User: The target is a B12-binding domain-containing protein from an Actinomycetes bacterium.

Target sequence: MSIEIAPGEPIRVLLAKPTLDAHDRGVRLVAKKMRDAGLEVIFTNFLLPAEVVQAAVDEDVHVVGISSSSGGHLPVFKDVIDGLAAQDRGDALVIGGGVISPRDEATLLSWGVGAVFGPGTNADQTIEMIKQRIAAGSP

Starting binder sequence: MRVERQVFRLRGEPDPNDLDVYEVLYEFTRTAYRRLAALIARSGSRDRRLLRHLRDYAREIRALERQLRRLRRRRR

Predicted complex (target, then binder):
């Protein structure tokens, strides 16, 4: 649960999708690519950001990915970031995906979100960034 | 695992034609449907947005069922 990974263990990524969002094609594609690259992918639905935090802590993940396809995502990211810090898991890398405006992307990055990828972002680049950030041992 | 939280996992070697991905996604989507249906029932809500999401989930579930039937027939 630290940013360090035991030899031979996969990087664990939580992909969290809002229950009030029935569109799952992006999550499917990203999850497949992550698993093919050797990552362990954990999925959860959420109604409240606290559910994402609890799943991340319970599953001891290295990365928390939050999917957004409808407005209102900024408070969700804020609550997850703050909740992880409150659980002494601010070391987890938070990433965002989905429909996020450039202005909101800049805000998320300023809060310490490690990356944001939209519909056109190459999932392979995101996976490489994850591997490099986790291998370097920094959040 | 908390009683109200379910997680799904995808790890290891891929199955042919991504059967494992579709099976996990199917259960993931059904769980979201059940959670939303329970929320609507518990709250008594007639909110059009919630009902639309429930219909969208039902549509996705039917599509996944069709895809899984096709993939399972081709499994060797």
């Amino acid at each position: 649960m630290s940013i360090e990974i035991a030899p031979g263990e996969p990087i664990r990524v939580l992909l969290a999708k809002p229950t009030l969002d029935a569109h799952d094609r992006g999550v499917r594609l990203v999850a497949k690519k992550m698993r093919d690259a050797g990552l362990e992918v954990i999925f959860t639905n959420f109604l409240l950001p606290a559910e994402v935090v609890q799943a991340a802590v319970d599953e001891d993940v290295h990365v928390v990915g939050i999917s957004s396809s409808s407005g209102g995502h900024l408070p969700v990211f804020k609550d997850v970031i703050d909740g992880l810090a409150a659980q002494d898991r601010g070391d987890a890398l938070v990433i965002g995906g989905g429909v996020i405006s450039p202005r909101d992307e800049a805000t998320l990055l300023s809060w310490g979100v490690g990356a944001v990828f939209g519909p056109g972002t190459n999932a392979d680049q995101t996976i490489e960034m994850i591997k490099q950030r986790i291998a370097a041992g920094s959040p | 695992m908390r009683v109200e939280r379910q997680v799904f996992r995808l790890r290891g070697e891929p199955d042919p034609n991504d059967l494992d991905v579709y099976e996990v996604l199917y259960e993931f989507t059904r769980t979201a449907y059940r959670r939303l249906a329970a929320l609507i029932a518990r709250s008594g809500s007639r909110d059009r947005r919630l009902l639309r999401h429930l219909r969208d989930y039902a549509r996705e579930i039917r599509a996944l069922e069709r895809q899984l039937r096709r993939l399972r027939r081709r499994r060797r």

All structures and effects on binding here are a prediction model's estimates, not measurements.

The first round makes binder mutations A32G and Y57W. A32 rests on target N45, while Y57 hydrogen-bonds to target K17 and the backbone of T19 and D21. What's the predicted effect on binding?

Expert: Negative. W57 keeps only the T19 hydrogen bond, and G32 hardly reaches target N45. Losing tyrosine's hydroxyl may matter, as may putting a flexible glycine in a helix.

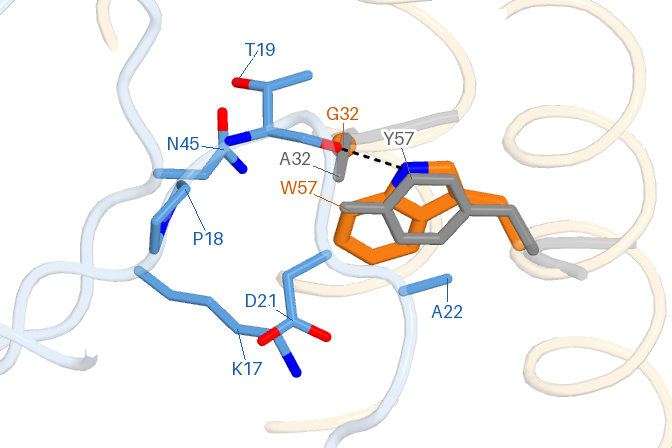
Y57W and A32G near target K17, T19, D21 and N45, with old side chains gray, new ones orange and target residues blue. Throughout, dashed lines are the polar contacts of just the one model drawn; the description keeps to bonds found in a majority of the models.

User: Next come E13P and L64E, whose original residues only graze target R35 and D24, respectively. Say whether they raise predicted binding.

Expert: They don't; it is about flat. P13 remains peripheral, and E64 brings a like charge near target D24, apparently too far toward the edge to cost much.

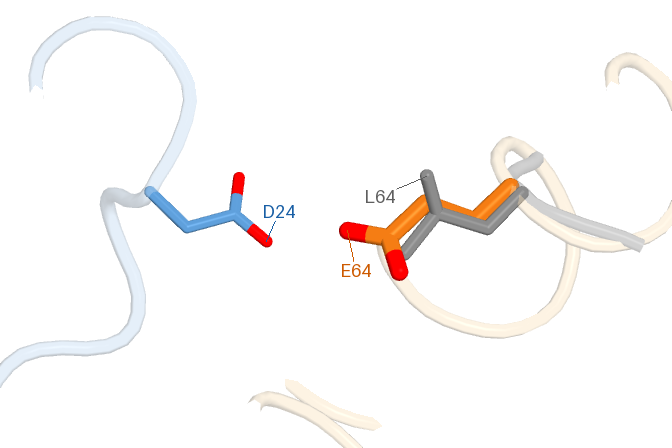
L64E beside target D24.

User: Q6 hydrogen-bonds through its backbone to target T44, and V21 lies against target K32. Classify the modelled effect of Q6R and V21F on affinity: enhancing, neutral or detrimental?

Expert: Enhancing, so this becomes the incumbent. R6 keeps the backbone bond and adds a salt bridge to target E51. F21 spans target R28 and K32, whose long side chains offer a ring greasy surface. Either mutation could be responsible.

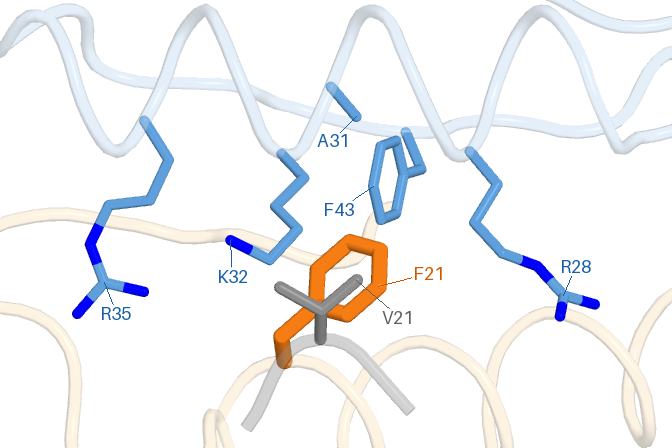
V21F with target R28, A31 and K32.

User: In this incumbent, R5 has no lasting contact and L25 touches target R28. Do R5A and L25I hurt predicted binding?

Expert: No, it is essentially unchanged, so neither is kept. A5 meets target E51 and A55, and I25 adds target F43, but binder R6 loses its salt bridge. Gains and losses may cancel.

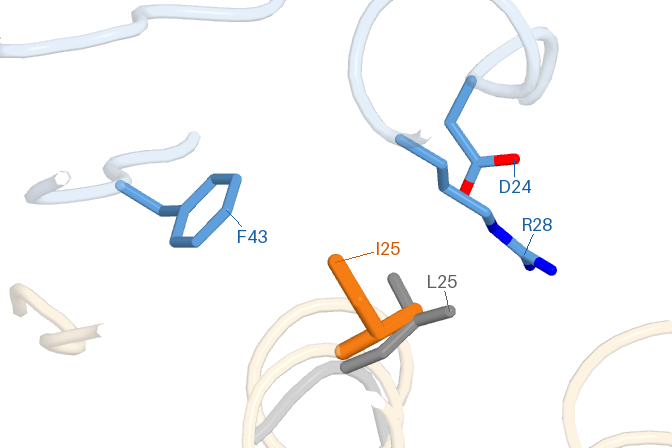
L25I among target D24, R28 and F43.

User: G12's backbone hydrogen-bonds to target R35, and F21 covers target R28 and K32. Would G12A and F21Y be expected to bind any differently from the incumbent?

Expert: No, essentially no differently. A12 shifts to target G38. Y21 preserves the packing and adds a hydrogen bond to target R28's backbone, suggesting that the ring matters more than the hydroxyl.

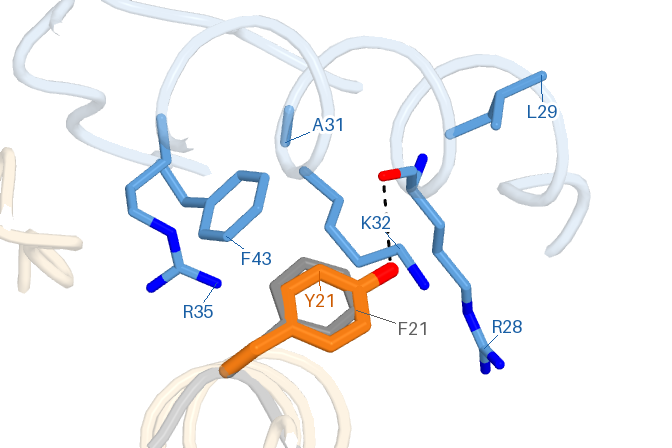
F21Y beside target R28 and K32.

User: G12Q and Y57F alter that same glycine and the tyrosine bonded to target K17, T19 and D21. Predict the consequence for target engagement.

Expert: Probably weaker engagement. Q12 reaches target G38 and E40. F57 still lies against the target loop but makes none of tyrosine's hydrogen bonds, a plausible cost, though Q12 may contribute.

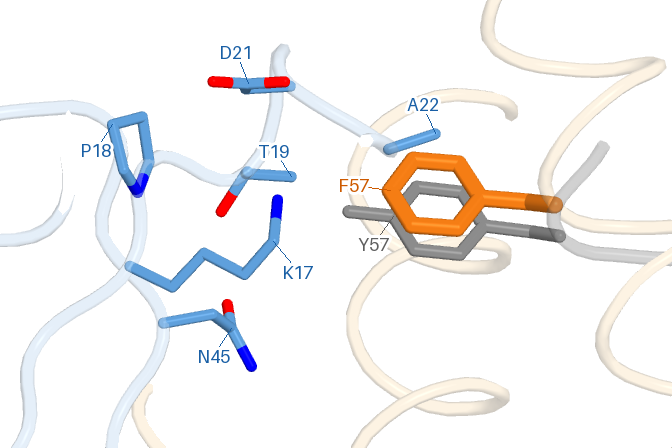
Y57F with target K17, T19, D21 and A22.

User: Now take L50F and Y57L. L50 leans on target L20, and Y57 has its bonds to target K17, T19 and D21. What's the predicted effect?

Expert: Negative, and by a lot. F50 still meets target L20, but L57 holds no stable contact. Leucine lacks both ring and hydroxyl, which likely explains much of the drop.

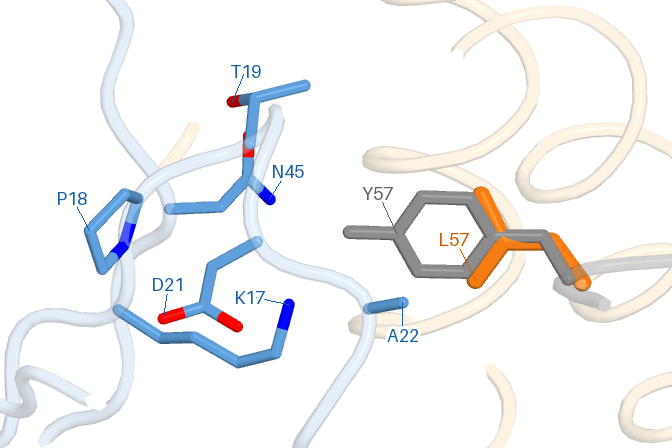
Y57L facing target K17, T19, D21 and A22.

User: R6 pairs with target E51, and F28 nestles against target K17, F43, T44 and N45. Say whether R6T and F28H raise modelled binding.

Expert: They don't; they lower it. T6 keeps the backbone bond to target T44 but forfeits the salt bridge. The smaller, more polar H28 touches only target F43 and T44. Both losses may count.

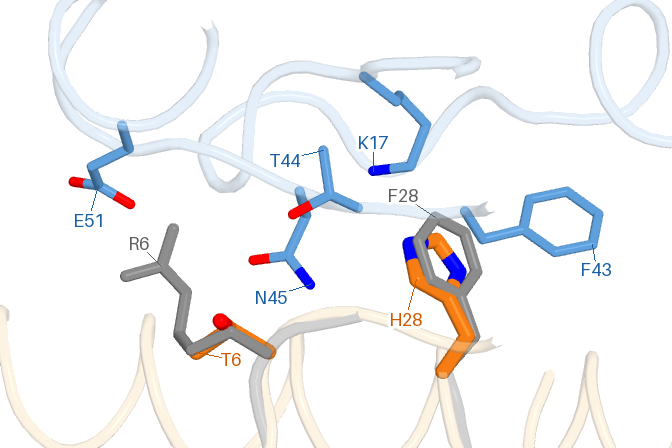
F28H and R6T near target K17, F43, T44, N45 and E51.

User: F21L and F28M replace the ring on target R28 and K32 and the ring on target K17 and F43 through N45. Is the predicted effect on affinity enhancing, neutral or detrimental?

Expert: Detrimental. L21 retains only target K32, and M28 only target F43 and N45. Both remain hydrophobic, so the likely problem is lost breadth.

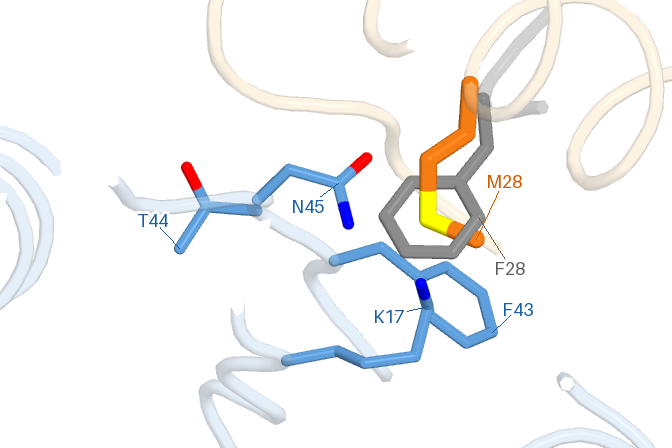
F28M with target K17, F43, T44 and N45.

User: D18 forms a salt bridge with target K32, and L25 touches target R28. Are D18G and L25Q expected to hurt binding?

Expert: Yes, they are. G18 disengages, while Q25 contacts target R28 and F43. The missing charge pair could be the cause, as could a polar amide against a greasy patch.

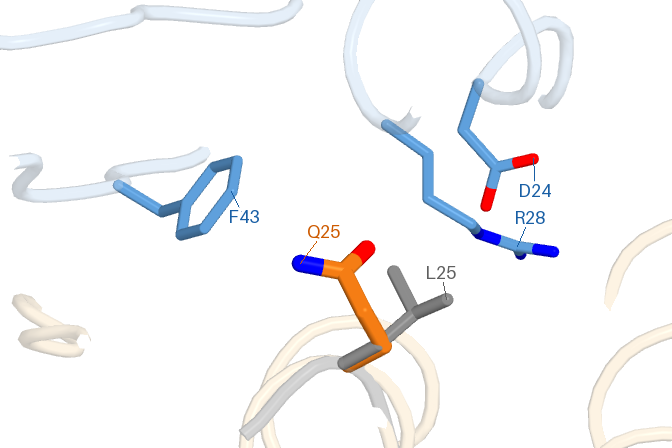
L25Q among target D24, R28 and F43.

User: V7 sits on target I42. H53 lies along target L20, D21 and A22, hydrogen-bonding to A22's backbone. Would V7T and H53N change predicted binding relative to the incumbent?

Expert: No, hardly at all. T7 keeps target I42 and hydrogen-bonds to E59. N53 bonds to the backbone of target L20 and A22, so its amide seems able to stand in for histidine.

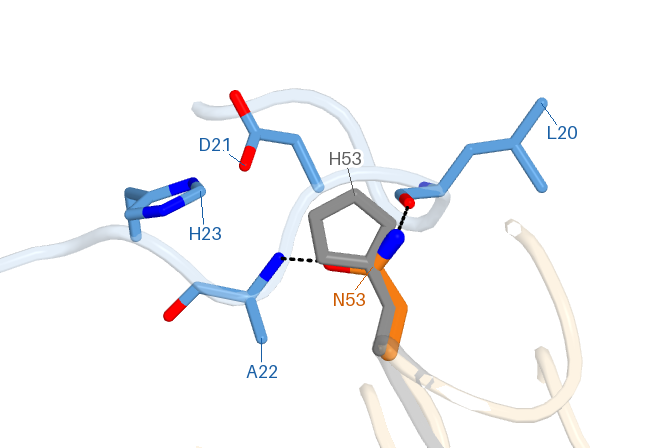
H53N along target L20, D21 and A22.

User: This round pairs L25I with I61V. L25 touches target R28, and I61 has no consistent target contact. Predict the consequence for engagement.

Expert: Probably stronger engagement, and this is the new incumbent. I25 reaches target R28 and F43, V61 stays off the target, and binder D15 gains a salt bridge to target R35. L25I gave no predicted gain alongside R5A, so it can't take sole credit, and the contacts don't reveal what V61 does.

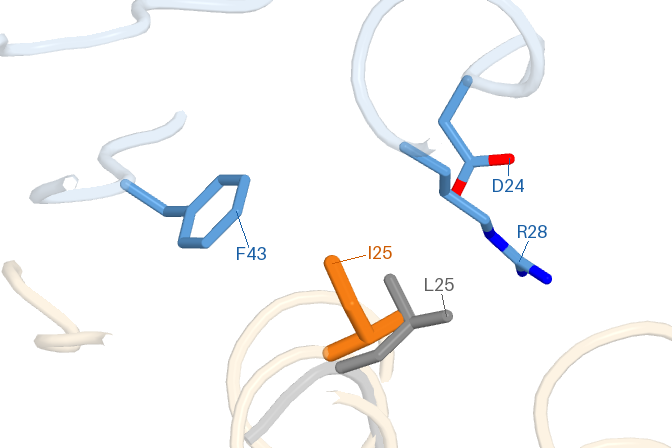
L25I with target D24, R28 and F43.

User: A32 rests on target N45, and H53 still follows target L20 through A22. What's the predicted effect of A32N and H53T?

Expert: Negative. N32 still meets target N45, but the short T53 keeps only target A22, without the hydrogen bond. Binder D15 and D18 also lose their salt bridges to target R35. This round can't separate the two mutations.

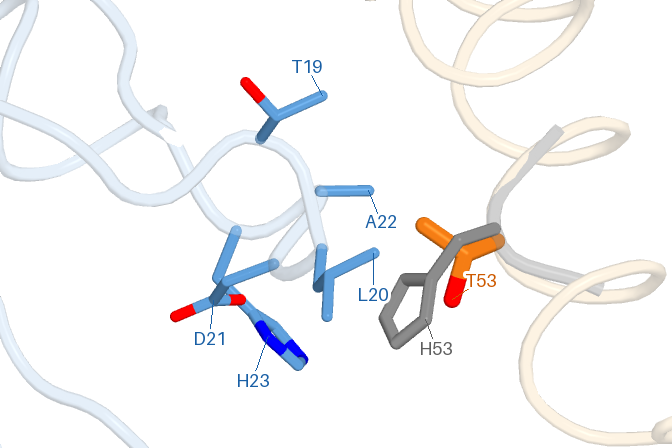
H53T beside target L20, D21 and A22.

User: Now H53T comes with F28W, changing the histidine on that loop and the ring on target K17, F43, T44 and N45. Say whether they raise predicted binding.

Expert: They don't; it stays about level. T53 scarcely reaches the loop. W28 gives up target N45 but adds D24, V27 and a hydrogen bond to T44's backbone. Either the bigger ring compensates, or H53T costs little and A32N explains the previous drop.

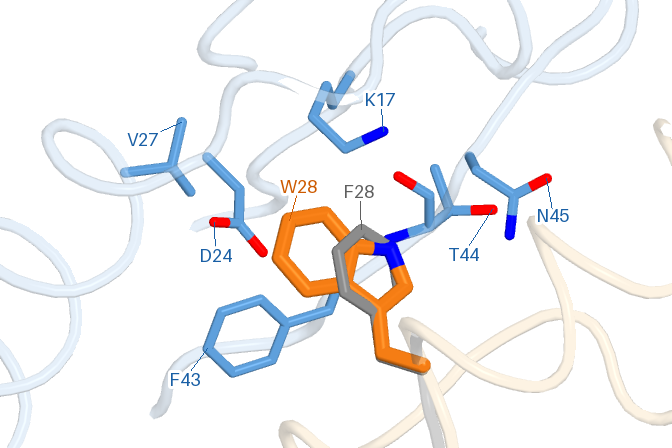
F28W among target K17, D24, V27, F43 and T44.

User: G12 now only brushes target R35 and G38 through E40, and A32 touches target N45. Classify the modelled effect of G12L and A32N on affinity.

Expert: Detrimental. L12 settles against target E40, N32 adds a hydrogen bond to target T19, and binder D15 again loses target R35. Both designs containing A32N fare worse, hinting that alanine's compactness or helix preference matters, though the mutation never appears alone.

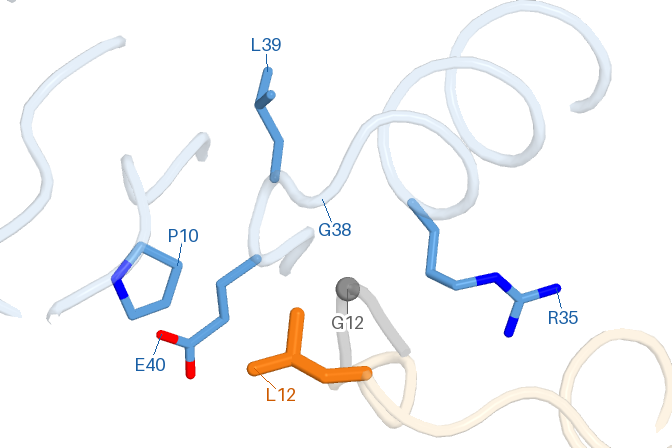
G12L near target R35, G38, L39 and E40.

User: F8 pairs backbone to backbone with target F43, and F28 lies on target K17, F43, T44 and N45. Do F8V and F28Y hurt predicted binding?

Expert: Yes, severely. Yet V8 keeps the pairing and touches target F43, and Y28 keeps phenylalanine's partners, so the contacts don't explain it. A poorly accommodated hydroxyl or lost support from F8's ring is only a guess.

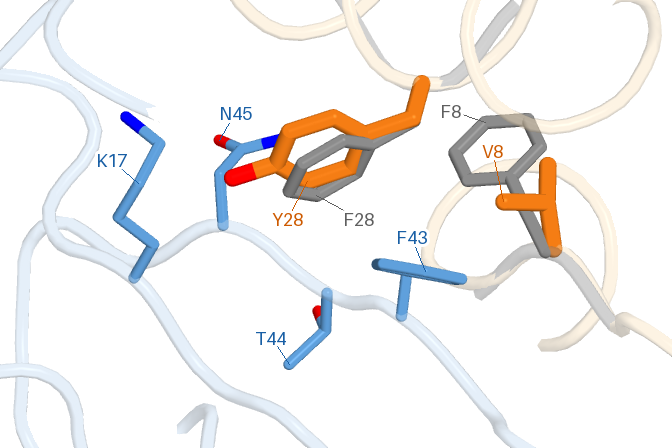
F28Y and F8V with target K17, F43, T44 and N45.

User: Which design comes out best, and what does this target want?

Expert: The best carries Q6R, V21F, L25I and I61V. It is predicted to bind far better than the start, with a confidently modelled interface.

Final binder sequence: MRVERRVFRLRGEPDPNDLDFYEVIYEFTRTAYRRLAALIARSGSRDRRLLRHLRDYAREVRALERQLRRLRRRRR

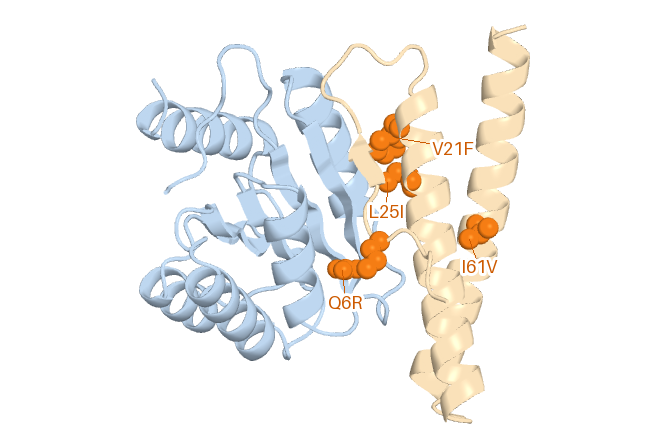
The final complex, with the target pale blue, the binder pale orange and side chains that differ from the start as orange spheres.

The predictions favor a binder strand whose F8 and L10 pair by backbone with target F43 and V41, backed by broad hydrophobic side chains: phenylalanine or tyrosine at binder position 21, isoleucine or leucine at 25, and phenylalanine or perhaps tryptophan at 28. They favor tyrosine at 57, hydrogen-bonding to target K17, T19 and D21, with histidine or asparagine at 53 and alanine at 32. Complementary charges line the rim: binder D15 and D18 face target R35 and K32, while binder R6 and R35 face target E51.

The predictions disfavor replacing Y57 or A32, shrinking the rings at 21 and 28, putting bulky residues at 12, and the pairs D18G with L25Q and F8V with F28Y. Since every round changes two residues, these preferences for individual positions remain inferences.